# A minibinder against bacterial single-stranded DNA-binding protein

A tryptophan flanked by lysines sits on one strand of the target, a bacterial single-stranded DNA-binding protein. The site around it mixes aromatic and charged side chains, and the starting design is a helical minibinder of 88 residues. All structures and binding outcomes here come from computation, not measurement.

Target sequence: MINTVILVGRVGQAPSIKYYESGKVQTAFSLAVNRPKRSQDLEDITDWFRVELWGRFAEIANEYIRRGTLLGIEGKLEFKKWKDVNGVEKESFIILASNFRLLSNRNDIEIPSPEN

Starting binder: GRPLKYSREEGEEIAREFFKALMAKASPEDAQRLEFIWPDYALAFSGEKEKPISESEFAFLRDLHISIGGDPELLRRFVEFVRELQSQ

Co-folded model of the target and the binder:
């Protein structure tokens, strides 16, 4: 069984971190991925994905990721269903990320080593 | 356990009414943000997700509700339900 997603995109809204009673930690954010133009007369299409990071990666992501941050992510798709505010059933894939990498103009942003 | 002030059905109705009021007056950008946030609440109501709220999300929702002149009682009920949900 194979379920792997690799995306490069820019963070939309600033990430939000959540702490759960179980001791789990999650950071969630939206990721904008642009598709190339199909012709000069068309605007670029932007696909929006929900990304969730758990554990230590969630804490690191919350510290370093901001609106507009260029990221590479690696993870898997989880299919979710819910009812919207009007009771209409909606469906979407959530990307459960296992890894991320900052891809900035500042050449290899170094994540601080945990000395403490 | 401790008795809940709101049943799950009551809490869902409060949250749905709260988000509908926001979406009715939100800018397109804010409406998109609300649509991103709402699934966390919906999944929490169904028991598929534990805690639907970050403090930054609370601040955004509260400030938006105030800015549109929303019903203060609806805001209080919403916050109370979400805090109760987080304690379970």

Mutations are always in the binder. Each design is built on and compared with the baseline, the best design so far.

## The binder's loop and first two helices

Design 1 makes p.Pro52Ala in the loop after helix 2, where the proline's backbone hydrogen-bonds to target Lys18. The modelled interaction gets stronger, and this becomes the baseline. Ala52 trades that bond for packing against target Tyr20, perhaps because removing the proline ring lets the loop settle differently.

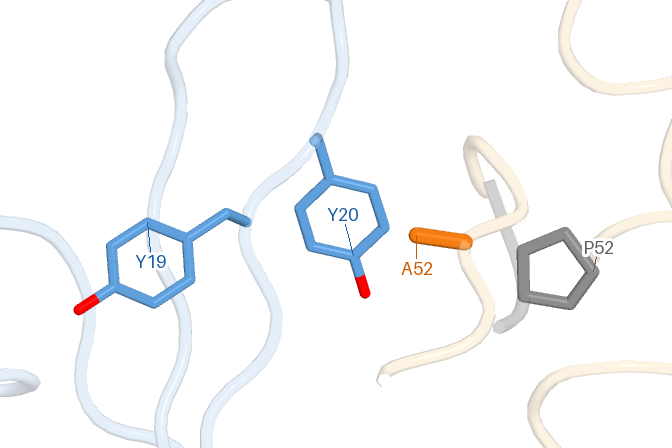
p.Pro52Ala near target Tyr19 and Tyr20, with the old binder laid onto the new pose, the old side chain gray, the new one orange and target residues blue. Throughout, dashed lines are the polar contacts of just the one model drawn; the text counts only contacts that most of the models share.

Design 2 is p.Pro39Met/p.Ser56Glu. Pro39 in helix 2 rests on target Trp82, while Ser56 in helix 3 has no lasting contact. The result is a predicted gain, and both mutations are kept. Met39 reaches target Arg50 and Lys80 as well as Trp82, which binder Glu35 and Trp38 now also touch. Glu56 finds no steady partner, so the long, flexible methionine is the likelier cause, though it is not tested alone.

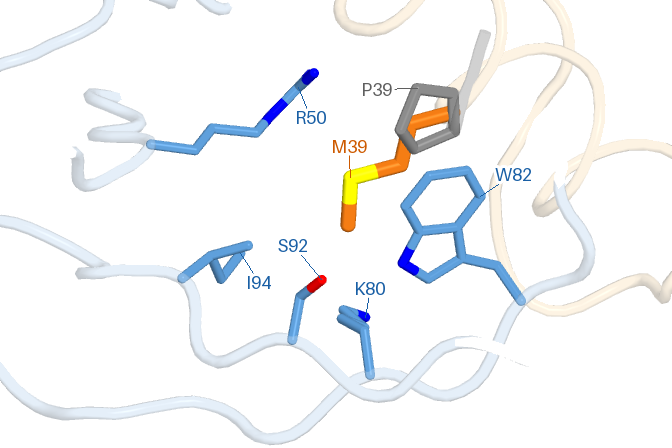
p.Pro39Met among target Arg50, Lys80, Trp82, Ser92 and Ile94.

In design 3, p.Arg16Leu/p.Glu50Gln replaces a helix 1 arginine lying against target Val85 and a loop glutamate that touches target Tyr20 and hydrogen-bonds to target Ser22. It scores below the baseline. Leu16 still meets Val85, but Gln50 disengages, and binder Phe36 loses target Ala28, Phe29 and Ser30. A neutral amide may hold the serine's backbone and hydroxyl less well than a carboxylate does.

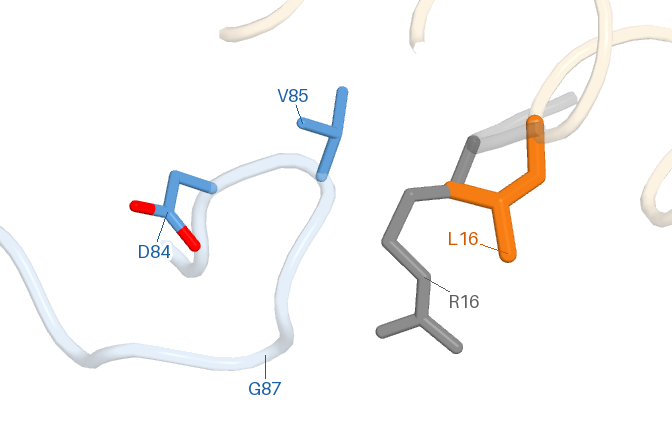
p.Arg16Leu beside target Asp84, Val85 and Gly87.

Design 4 puts p.Gln32Arg/p.Ala42Ser in helix 2, where Gln32 grazes target Trp48 and Ala42 sits against target Trp82. It scores above the baseline and replaces it. Arg32 lies on Trp48, and Ser42 keeps Trp82 while hydrogen-bonding to the backbone of target Lys83. Binder Leu43 also reaches Trp82, and binder Arg16 bonds to the backbone of target Val85. Arginine suits aromatic faces and a small hydroxyl suits an exposed strand edge, so either mutation could contribute.

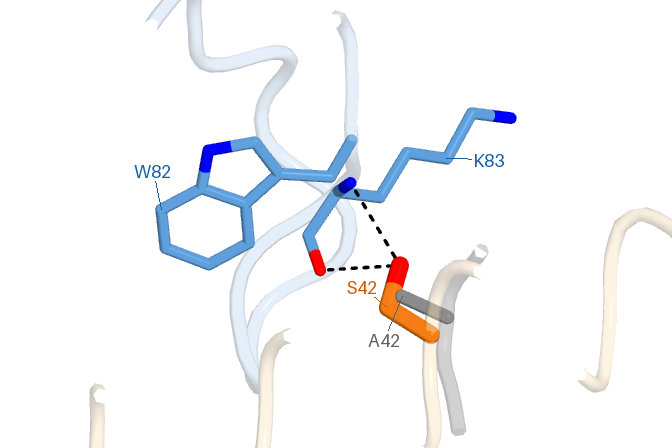
p.Ala42Ser beside target Trp82 and Lys83.

## Across the target's strands

Design 5 carries p.Met39Phe/p.Lys49Gly. Met39 touches target Arg50, Lys80 and Trp82; loop residue Lys49, although near the like-charged Arg50, forms a salt bridge with target Glu52 and leans on target Trp54. The modelled interaction gets weaker. Phe39 keeps the methionine's partners and adds target Ile94, but Gly49 holds nothing, and binder Leu43 leaves Trp82. Losing the lysine's contacts and loosening the loop may outweigh any extra packing.

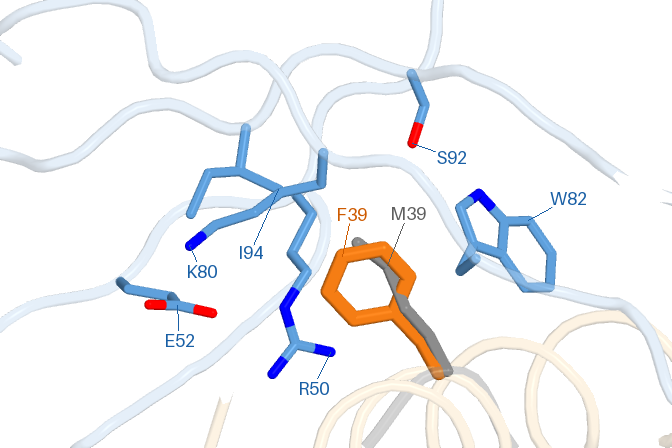
p.Met39Phe among target Arg50, Lys80, Trp82 and Ile94.

Design 6, p.Glu35Ser/p.Phe36Trp, changes neighbours in helix 2. Glu35 touches target Trp82, while Phe36 covers target Ala28, Phe29, Ser30 and Arg50 and bonds to that arginine through its backbone. A large predicted loss follows. The binder can no longer be placed reliably, so its contacts are unknown. Tryptophan may be too bulky for the phenylalanine's seat, though the serine could share responsibility.

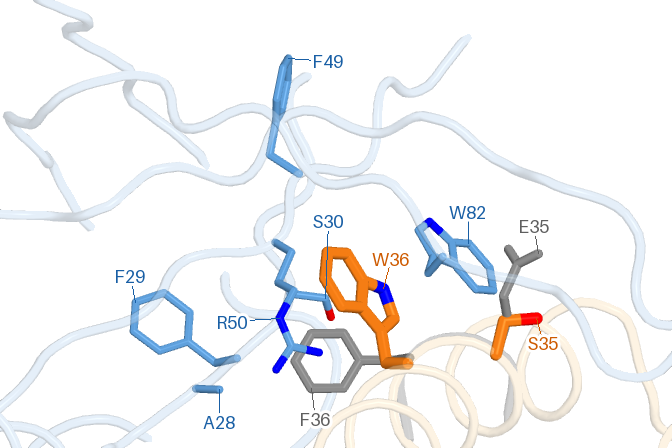
p.Glu35Ser/p.Phe36Trp laid onto the earlier pose, with target Ala28, Phe29, Ser30, Arg50 and Trp82.

Design 7 tries p.Ser42Val/p.Glu50Thr, where Ser42 engages target Trp82 and Lys83, and Glu50 engages target Tyr20 and Ser22. It scores far below the baseline. Val42 stays on Trp82 without the bond to Lys83, Thr50 has no stable contact, and binder Phe36 loses its bond to target Arg50. Valine lacks a hydroxyl and threonine lacks glutamate's reach and charge, so both plausibly cost something.

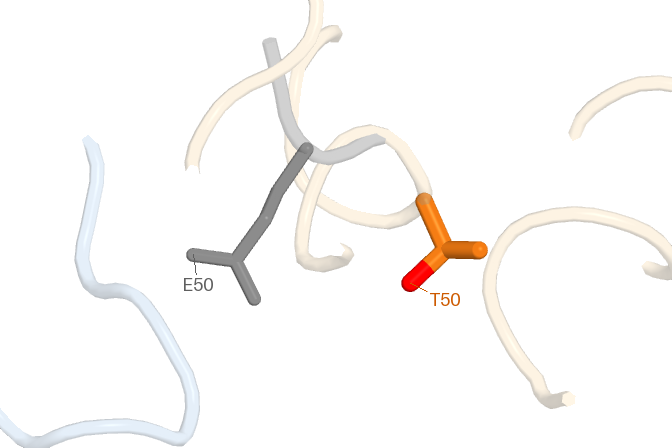
p.Glu50Thr, with the old binder laid onto the new pose and no target residue near enough to draw.

## Helix 1 and the rim of the interface

Design 8 makes p.Met23Leu where helix 1 meets target Val85. Predicted binding is about the same, so the baseline stays. Leu23 also touches Val85, suggesting that either hydrophobic side chain serves. Binder Glu35 slips off target Trp82 at no evident cost.

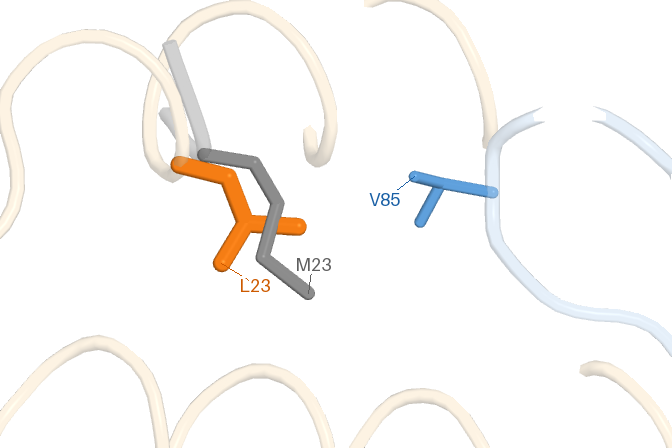
p.Met23Leu beside target Val85.

Design 9, p.Met23Leu/p.Phe58Met, changes that Val85 contact together with a helix 3 residue that has no steady target partner. It scores about level with the baseline. Leu23 keeps Val85 and Met58 stays unengaged. Binder Lys20 gains target Asn86, while binder Lys49 leaves target Trp54.

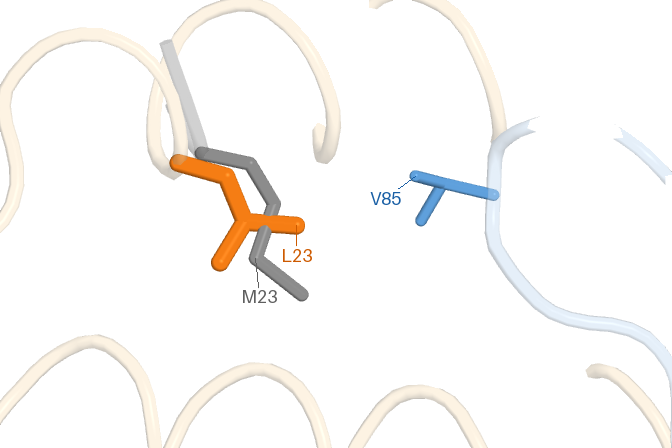
p.Met23Leu in design 9, with target Val85.

In design 10, p.Lys51Leu replaces a loop lysine that only brushes target Tyr20. The modelled interaction is essentially unchanged. Leu51 is just as marginal, which probably explains why removing the charge matters little.

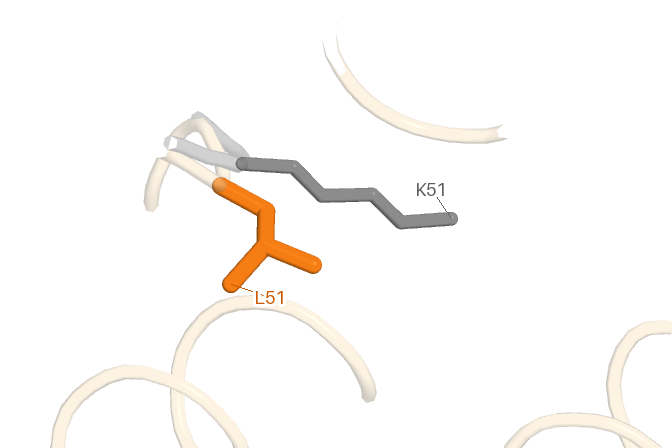
p.Lys51Leu, with no target residue close enough to show.

## Along the target from Lys80 to Val85

Design 11 is p.Asp30Glu/p.Trp38Tyr, both in helix 2. Asp30 has no persistent contact; Trp38 lies against target Trp82, Asp84 and Val85 and hydrogen-bonds to the backbone of target Lys83. There is no clear predicted gain or loss. Glu30 remains unengaged, Tyr38 keeps only Asp84 and Val85, and helix 1 loses some packing on Val85. The contacts do not explain why this costs so little.

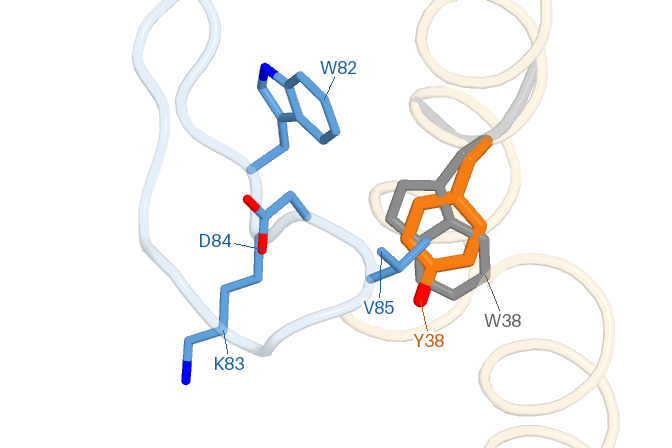
p.Trp38Tyr in design 11, with target Trp82, Lys83, Asp84 and Val85.

Design 12 applies p.Trp38Tyr alone, removing the same indole from target residues 82 to 85. It roughly ties with the baseline. Tyr38 again touches just Asp84 and Val85, so a smaller aromatic ring seems sufficient without the bond to Lys83.

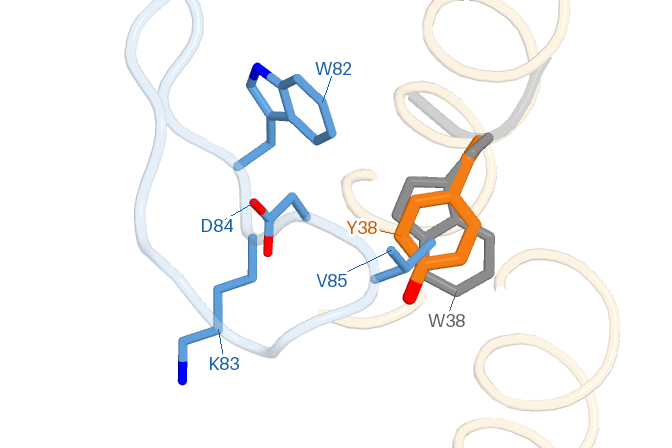
p.Trp38Tyr alone, beside target Trp82 through Val85.

Design 13, p.Glu35Tyr/p.Leu43Phe, alters helix 2 residues that both touch target Trp82. The modelled interaction gets much weaker. Tyr35 stays on Trp82, Phe43 meets target Lys80 instead, and binder Arg16 loses its bonds to the backbone of target Asp84 and Val85. The added rings may crowd the tryptophan and shift the binder, but their effects cannot be separated.

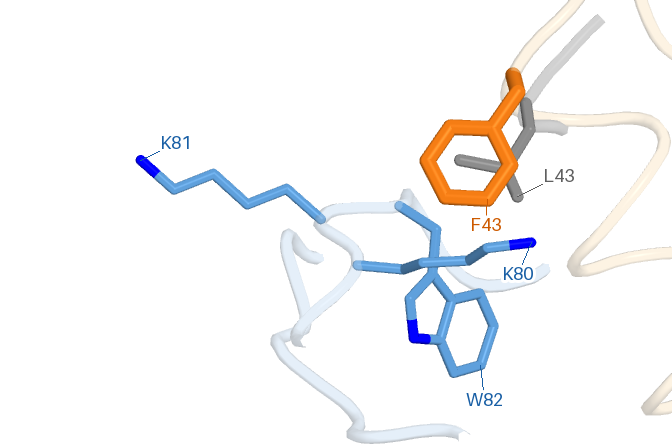
p.Leu43Phe near target Lys80, Lys81 and Trp82.

In design 14, p.Trp38Tyr/p.Ser67Leu changes the tryptophan on target residues 82 to 85 and a helix 3 serine without steady contact. Predicted binding hardly moves. Tyr38 holds target Asp84 and Val85, and Leu67 finds no partner, consistent with a position outside the interface.

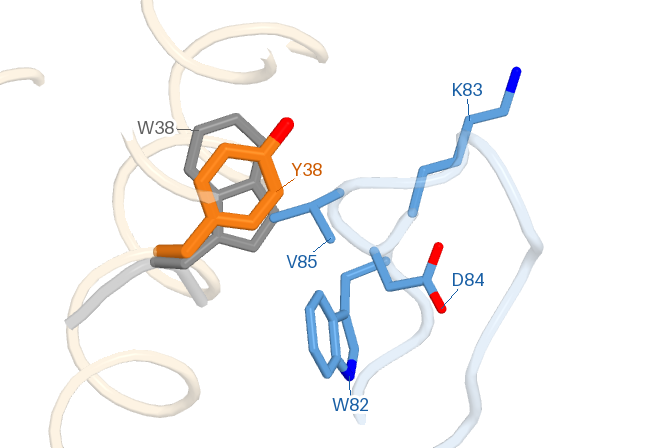
p.Trp38Tyr in design 14, beside target Trp82 through Val85.

Design 15 carries p.Trp38Arg/p.Glu56Phe, replacing that tryptophan and a glutamate in glancing contact with target Ser16. The predicted loss is large. Arg38 touches target Trp82 and Val85 and bonds to the backbone of target Lys83 and Asp84, but Phe56 has no stable contact, and binder Phe36 leaves target Ala28 and Phe29. A positive charge may suit this lysine-rich strand poorly, or the change at 56 may be costly; the contacts do not settle which.

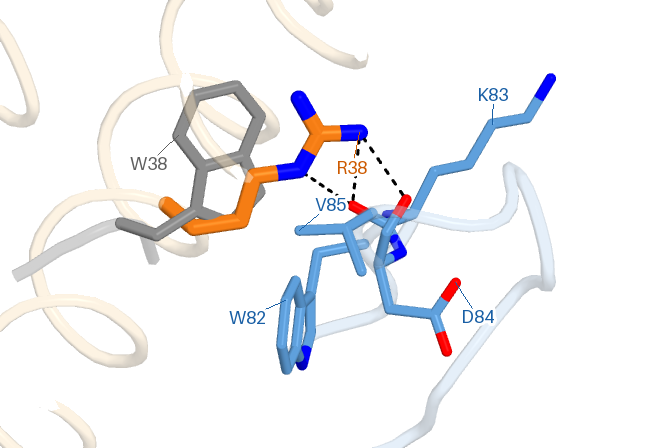
p.Trp38Arg beside target Trp82 through Val85.

Design 16, p.Trp38Tyr/p.Gly69Glu, alters the same tryptophan and a loop glycine with no regular target partner. The modelled interaction holds about steady. Tyr38 rests on target Asp84 and Val85 as before, and Glu69 seems too peripheral to matter.

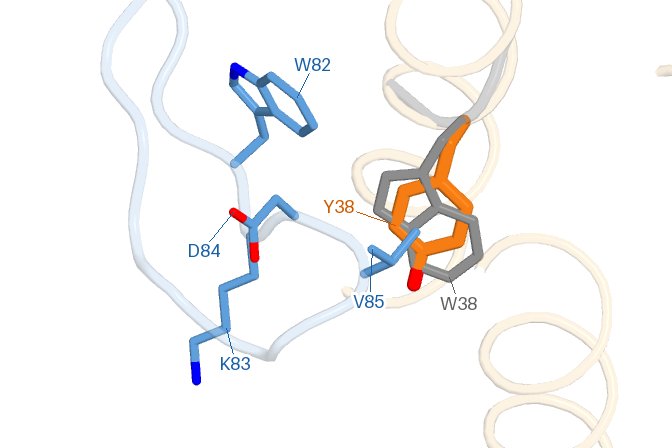
p.Trp38Tyr in design 16, beside target Trp82 through Val85.

Design 17 makes p.Met23Leu/p.Ser67Leu, at the methionine on target Val85 and the unengaged helix 3 serine. It scores on a par with the baseline. Leu23 preserves the hydrophobic contact and Leu67 adds none, which probably accounts for the tie, even though binder Arg16 loses its bond to Val85 and binder Ser42 comes off target Trp82.

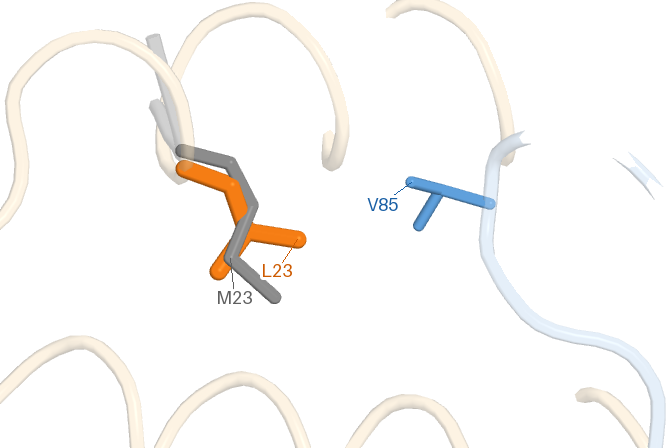
p.Met23Leu in design 17, with target Val85.

## The whole interface

The best overall is design 4, carrying p.Gln32Arg/p.Pro39Met/p.Ala42Ser/p.Pro52Ala/p.Ser56Glu. It scores far above the starting binder, and its interface is predicted with confidence.

Final binder: GRPLKYSREEGEEIAREFFKALMAKASPEDARRLEFIWMDYSLAFSGEKEKAISEEEFAFLRDLHISIGGDPELLRRFVEFVRELQSQ

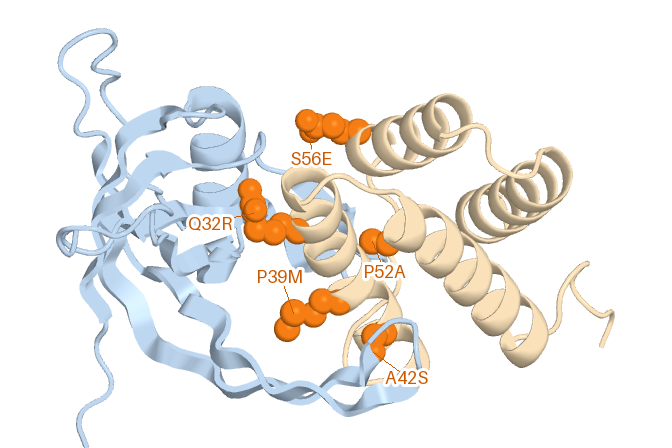
The final complex, with the target pale blue, the binder pale orange and side chains that differ from the start as orange spheres.

The predictions favor a helix 2 that surrounds target Trp82, with flexible Met39, small hydrogen-bonding Ser42, aliphatic Leu43 and Glu35. On the same helix, Phe36 covers target residues 28 to 30 and Arg50, Arg32 lies on target Trp48, and position 38 takes tryptophan or tyrosine. In helix 1, methionine or leucine at 23 serves against target Val85.

In the binder's loop, they favor alanine over proline at 52, the only gain traced to a single mutation, along with a glutamate at 50 for target Ser22 and a lysine at 49 for target Glu52. Binder Glu29, Asp40 and Glu57 form salt bridges with the target's basic residues, though their importance is untested.

The predictions disfavor designs that remove those loop charges, put larger rings at binder positions 35, 36 or 43, or place valine at 42 or arginine at 38. Each of these warnings rests on paired mutations. The substitutions tried at binder positions 30, 51, 58, 67 and 69, which have little or no target contact, bring no predicted benefit.